Tuning a minibinder against an archaeal HIT family protein

The starting design is a 65-residue minibinder that rests two helices and their connecting loop against an archaeal HIT family protein, mostly on the target's loops. Nobody has measured binding here: every structure and outcome is a computed prediction.

Target: MEDCVFCKIIKGEIPSTKVYEDEFCFAFLDIEPVNVGHILVIPKKHVETIDKMTKEDLCNLNEGILKVSKGILKIADGLNVMQNNRWIAGQEVSHVHFHLIPRYEGDGYKFNWVRDEGVTEEENKEFLEKFGKFIS

Starting design: SRQRGLEIQRLFLAFRRLMREKFRRDFSASEQGSFYRIAEAAYDYFGGDVERAEAFLADLVASLR

Predicted complex (target, then binder):
């Protein structure tokens, strides 16, 4: 996509530190890393959110993610793999990108999950009724 | 240059975060491309002074409807 910042990075029009590339995937260092080795893995095809990927595109992307993950886990103590969809979930660029975040003992990074203890049986039933209409 | 490109990308992300906080909606790829061009223009206008460019972008966002 001509105006997409990540598409321009893939084309070399905007500089990046490339760490992996194949026919379908491009991987480069995040410029605002959580930890040393924080990598973004993206499809070369412009797709904005994960629900708009085809099975084939997702499979090809996952092969790239696997290769990069194997490399990271030879160095780091752990790895978080995270993909955000839409602004509410923290997606900053509207092009699918997987954060591969190396973790190290004592790195101080914590996921701050606030559990909603008020989720009711009725709310679950309502969600499942709606969800069932779309998943079948 | 590589340094110029990295500094502009950082300005773009900072600008985009402010826009996200203010408007609380998804922006299209085209809109985000425009944010990048605005960040680049601010960077060049201030002669590569990242701090001045960032302050300008923050003021710009604050002035938007």
């Amino acid at each position: 996509m001509e105006d997409c910042v990540f598409c321009k990075i893939i084309k070399g029009e905007i500089p990046s530190t490339k760490v992996y590339e194949d026919e379908f995937c491009f991987a480069f260092l995040d410029i605002e890393p959580v930890n040393v080795g924080h990598i973004l893995v993206i499809p070369k095809k412009h797709v904005e959110t994960i629900d708009k990927m085809t099975k084939e595109d997702l499979c090809n992307l996952n092969e790239g993610i696997l290769k990069v993950s194997k490399g990271i886990l030879k160095i780091a103590d752990g790895l978080n793999v995270m993909q955000n969809n839409r602004w509410i979930a923290g997606q900053e660029v509207s092009h699918v990108h997987f954060h591969l975040i190396p973790r190290y003992e004592g790195d101080g990074y914590k996921f701050n999950w606030v559990r909603d203890e008020g989720v009711t049986e009725e709310e679950n039933k309502e969600f499942l009724e709606k969800f069932g209409k779309f998943i079948s | 240059s590589r340094q110029r490109g990295l500094e502009i990308q950082r300005l773009f992300l900072a600008f985009r975060r402010l826009m996200r906080e203010k408007f609380r909606r998804d922006f299209s790829a085209s809109e985000q491309g425009s944010f990048y061009r605005i960040a680049e223009a601010a960077y060049d206008y201030f002669g590569g002074d990242v701090e001045r460019a960032e302050a300008f972008l923050a003021d710009l966002v604050a002035s938007l409807r």

The binder's first helix runs from target residues I14 through T17, past I31 and E32, to E92 and W87. Its loop meets target R86, W87 and S94, and its second helix reaches the target's N-terminal end. Each mutant is made from, and compared with, the best design so far, called the reference.

We begin with D26S in the binder's loop, where the aspartate lies against target R86 and W87 and hydrogen-bonds to the W87 backbone. The call for D26S is that predicted binding falls sharply. No reliable pose emerges, so we can only infer that serine is too short to replace those contacts.

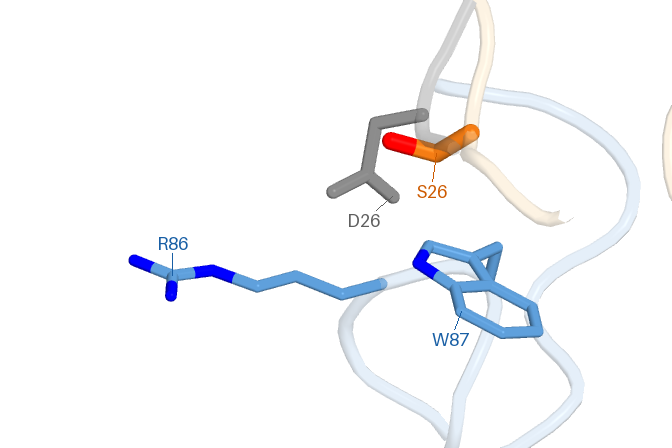
D26S laid onto the reference pose near target R86 and W87, with the old side chain gray, the new one orange and target residues blue. In every panel, a dashed line is a polar contact in that particular model; the text follows the consensus of the predictions, so the two can differ.

F27Y changes the neighboring loop residue, whose backbone hydrogen-bonds to target S94. The F27Y mutant gains predicted affinity and becomes the reference. That bond persists, while binder Q32 adds one to the S94 backbone and binder L13 loses contact with target E32. The new hydroxyl has no evident partner, so the benefit may be indirect.

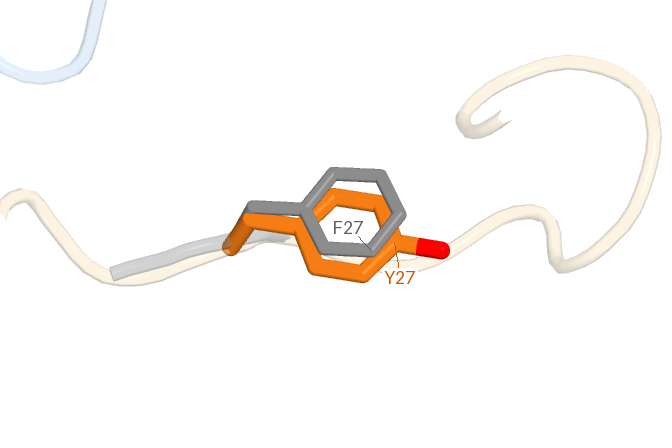
F27Y, with no target residue close enough to be drawn.

R17Q+D26K alters both the loop aspartate and an arginine in the first helix that forms salt bridges with target E32 and E92. Following these mutations, the binder is expected to bind far more weakly, and it cannot be placed with confidence. Glutamine cannot form salt bridges, and lysine brings positive charge toward target R86; either could be responsible.

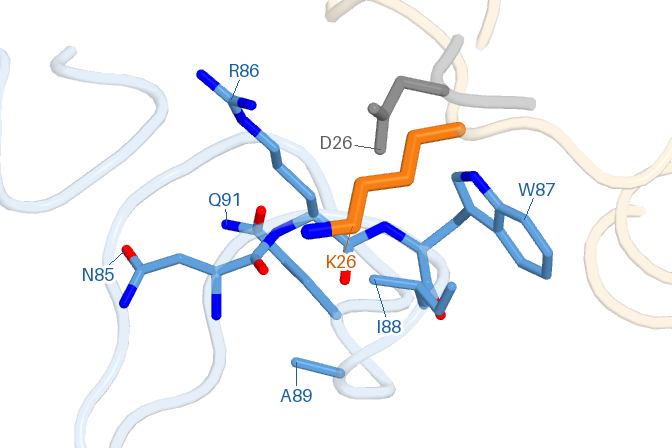
D26K laid onto the reference pose, near target R86, W87 and Q91.

L6I reshapes a leucine in the first helix that only grazes target P15 and I31. My read on the prediction is that there is probably no real difference, so leucine stays. Isoleucine just brushes I31, although binder Q9 and L13 pick up contacts with target I31 and E32, respectively. A side chain of the same size presumably closes the gap no better.

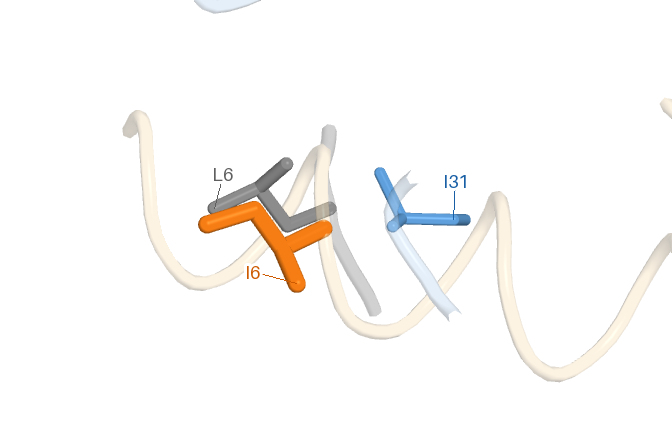
L6I beside target I31.

D26S comes up again, now alongside Y27, replacing the aspartate that holds target R86 and W87. The computed verdict is that binding is far down. Again there is no trustworthy pose, which suggests that Y27 cannot make up for the missing aspartate.

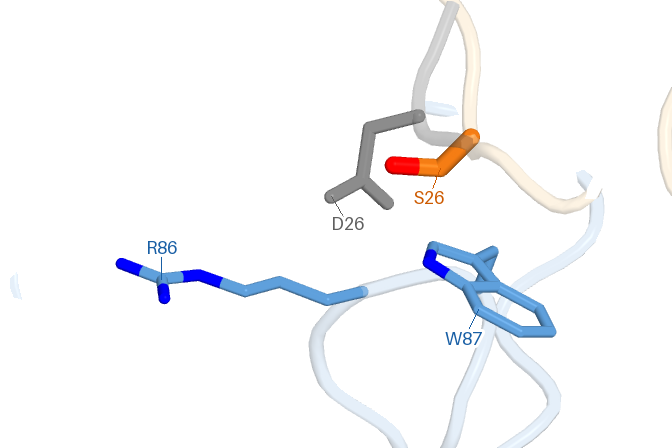
D26S laid onto the reference pose, beside target R86 and W87.

Q9M replaces a glutamine in the first helix that leans on target I14 and hydrogen-bonds to the backbone of target P15. This mutant gains a great deal of predicted affinity and is the new reference. Methionine trades those contacts for packing against target I31. The surroundings are rich in nonpolar side chains, so a flexible hydrophobic residue likely suits them better than an amide, which is costly to strip of water.

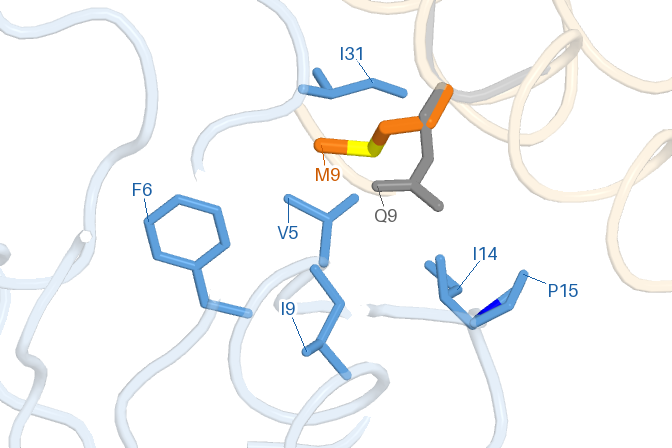
Q9M among target V5, I9, I14, P15 and I31.

L6F returns to the binder leucine at the fringe of target P15 and I31. Following L6F, the binder is predicted to bind more strongly, and the mutation is carried forward. Phenylalanine settles against target P15, S16 and I31. Set beside the isoleucine result, this suggests that the position rewards a larger nonpolar surface with enough reach to meet the target.

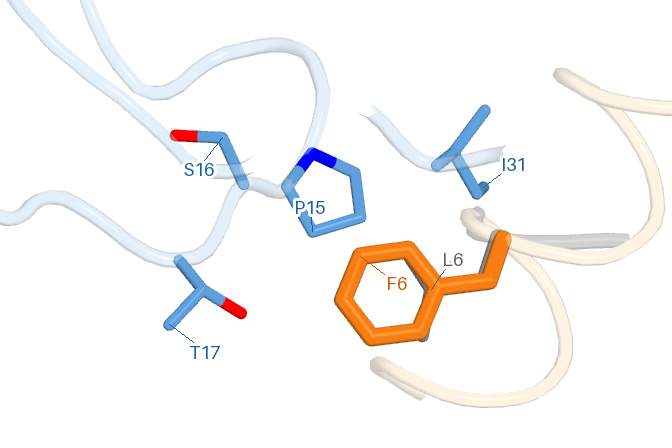
L6F with target P15, S16, T17 and I31.

R16N+R20Q removes two arginines from the first helix. R16 lies against target E92 and bonds to its backbone, while R20 rests on target W87. I read the prediction as a probable gain in affinity, and both mutations join the reference. N16 keeps the backbone bond but not the packing; Q20 stays on W87 and adds hydrogen bonds to the backbone of target Q91 and E92. Binder M9 now also reaches target I9 and I14, though binder R17 and Q32 shed some contacts. Shorter amides may fit this target loop more closely, but neither mutation can be credited alone.

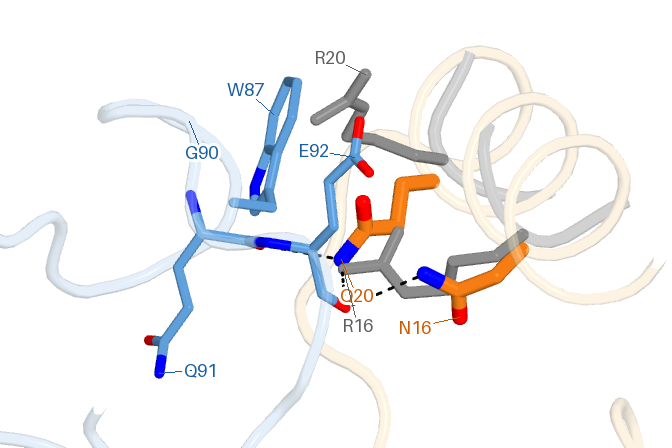
R16N+R20Q with target W87, G90, Q91 and E92.

R25K changes a binder loop arginine that makes only glancing contact with target W87. The call here is that predicted binding is flat, and the reference stands. Lysine keeps both the charge and the marginal contact, so the target probably sees little change.

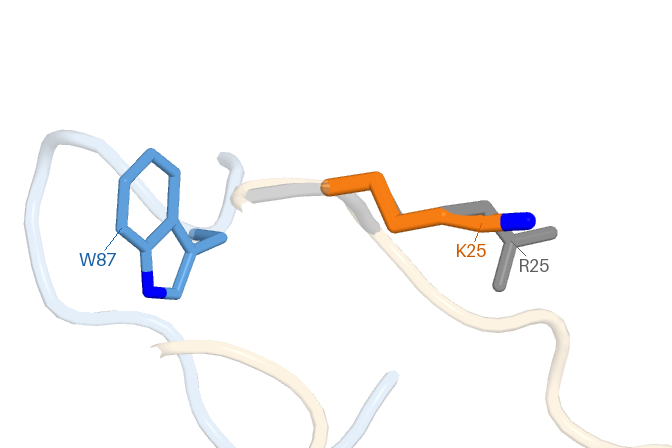
R25K beside target W87.

R25F puts an aromatic ring at that same position on the edge of target W87. The mutant keeps its predicted affinity and is not adopted. Phenylalanine could in principle stack on tryptophan, but here it hardly makes contact. Extra bulk seems useful only where the backbone directs it at the target.

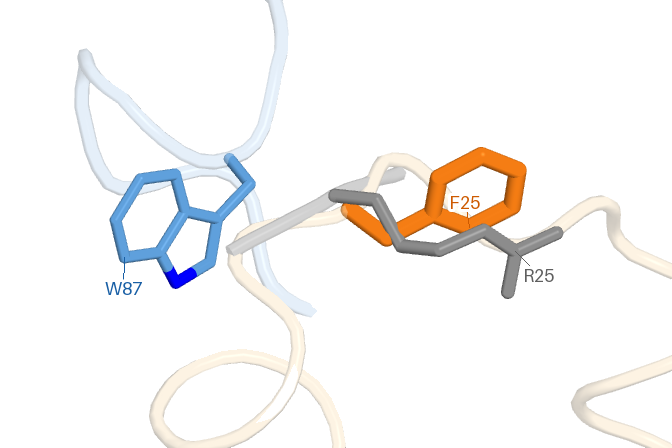
R25F beside target W87.

R25S+Q32D combines another change next to target W87 with one in the second helix, where Q32 hydrogen-bonds to the backbone of target E92 and S94. With this pair, modelled binding is weaker. S25 remains peripheral, and D32 keeps only the S94 bond. Binder M9 shifts from target I14 and I31 toward V5, and binder Q20 loses its bond to target E92, although binder R17 regains packing there. Unlike glutamine, a charged aspartate side chain cannot donate a hydrogen bond, which may explain the loss.

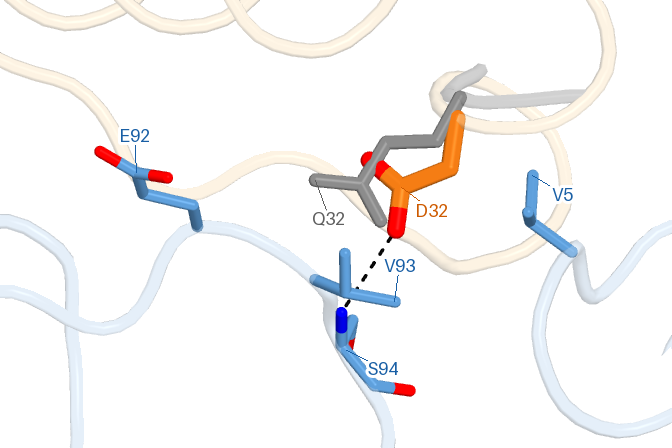
Q32D with target V5, E92, V93 and S94.

R2K+R10D alters the first helix, where R2 hydrogen-bonds to target T17 and the S16 backbone, and R10 lies against target I31. My reading of this prediction is a probable loss in affinity. K2 merely skims target P15 and S16, while D10 gives up the packing and sits near the negative charge of target E32. Repulsion is a plausible cause, though this mutant cannot separate it from the lost contacts.

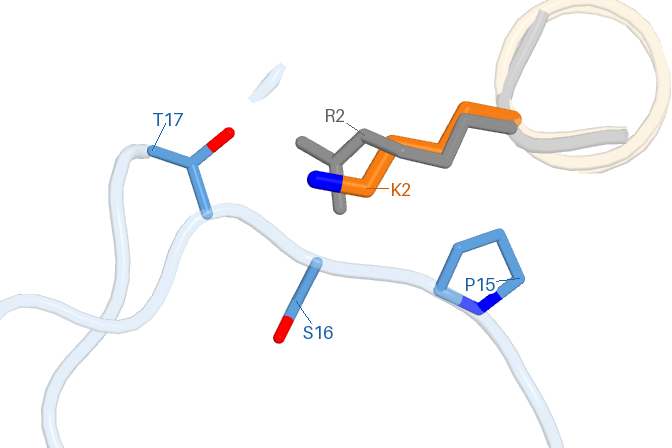
R2K with target P15, S16 and T17.

F6Y+R17D adds a hydroxyl to the binder ring covering target P15, S16 and I31, and reverses the charge that pairs with target E32 and E92. The computed call is that binding drops steeply. There is no dependable pose to inspect. An aspartate facing two glutamates is the likelier culprit, but the tyrosine cannot be cleared.

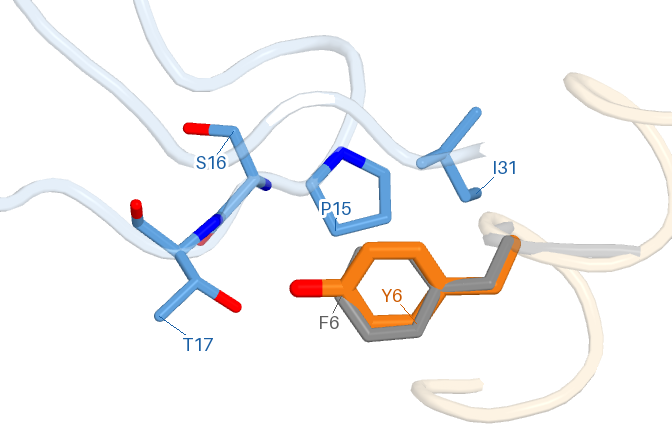
F6Y laid onto the reference pose, with target P15, S16, T17 and I31.

D26Y puts a large ring in place of the binder aspartate that contacts target R86 and W87 and bonds to the W87 backbone. The D26Y mutant loses predicted affinity. Tyrosine preserves the packing but not the hydrogen bond, and binder Q20 loses its bonds to target Q91 and E92. Retained packing may be why the loss is milder than with serine, while the aspartate's bond, and perhaps its charge near R86, appears hard to replace.

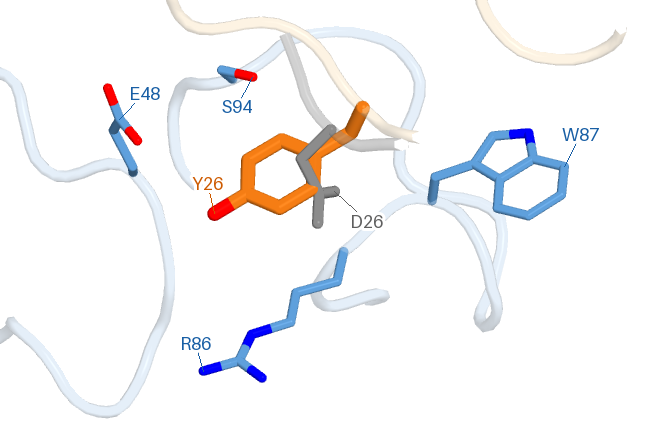
D26Y with target E48, R86, W87 and S94.

R25S, this time alone, shortens the binder arginine that brushes target W87. Following R25S, the binder is expected to bind about as strongly as before, and the reference is unchanged. Serine is as peripheral as the other residues tried here. This points to Q32D as the source of the loss in R25S+Q32D.

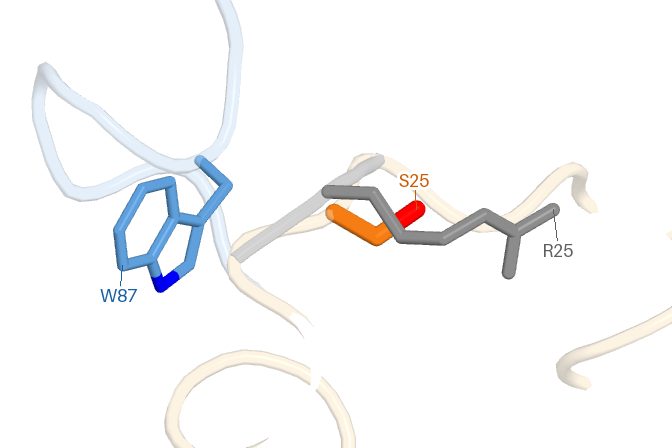
R25S beside target W87.

R2Q replaces the binder arginine that hydrogen-bonds to target S16 and T17. I take the prediction to mean probably no real difference, so arginine stays. Glutamine loses those bonds and only grazes target P15 and S16. The bonds thus seem to contribute little, perhaps because water can replace them, which makes R10D the stronger suspect in R2K+R10D.

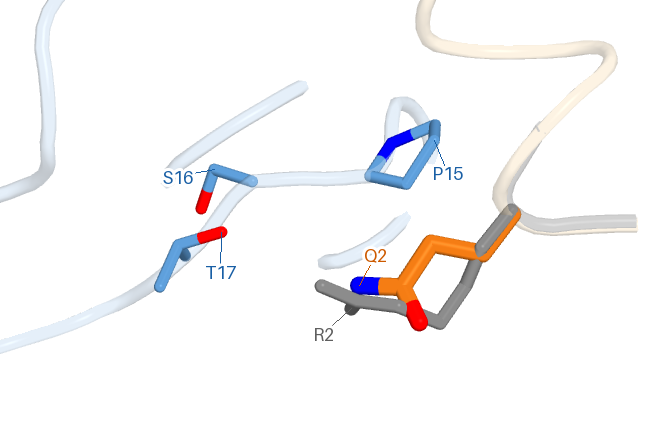
R2Q with target P15, S16 and T17.

The best design overall carries L6F+Q9M+R16N+R20Q+F27Y. Its interface is modelled with confidence, and it is predicted to bind far better than the starting design.

Final design: SRQRGFEIMRLFLAFNRLMQEKFRRDYSASEQGSFYRIAEAAYDYFGGDVERAEAFLADLVASLR

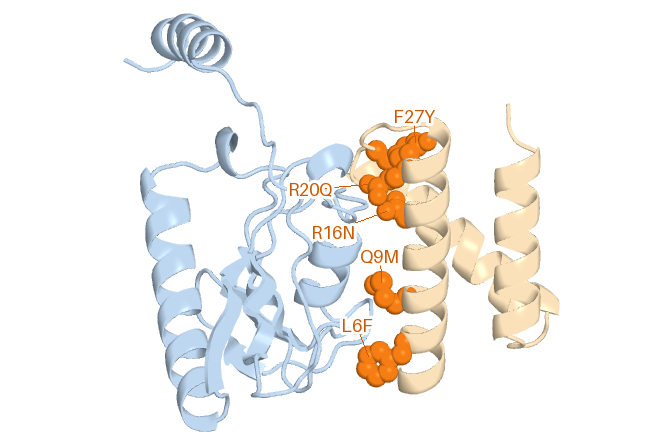
The whole final complex, with the target pale blue, the binder pale orange and side chains that differ from the start as orange spheres.

Against this target, the predictions favor nonpolar side chains that reach the patch around target I9, I14, P15 and I31: methionine at binder position 9 above all, and phenylalanine at 6. Along the target backbone from Q91 to S94, they favor neutral amides that can donate and accept hydrogen bonds, namely binder Q32 and the N16 and Q20 pair. In the binder's loop they favor aspartate at 26, against target R86 and W87, and tyrosine at 27, for reasons the contacts leave unclear.

Binder R17 looks worth keeping opposite target E32 and E92, although it is never mutated alone. Binder position 25 accepts varied side chains, and position 2 tolerates glutamine. The predictions argue most clearly against replacing binder D26 and, on the evidence of paired mutations, against putting acidic residues at binder positions 10, 17 or 32, near the target's glutamates.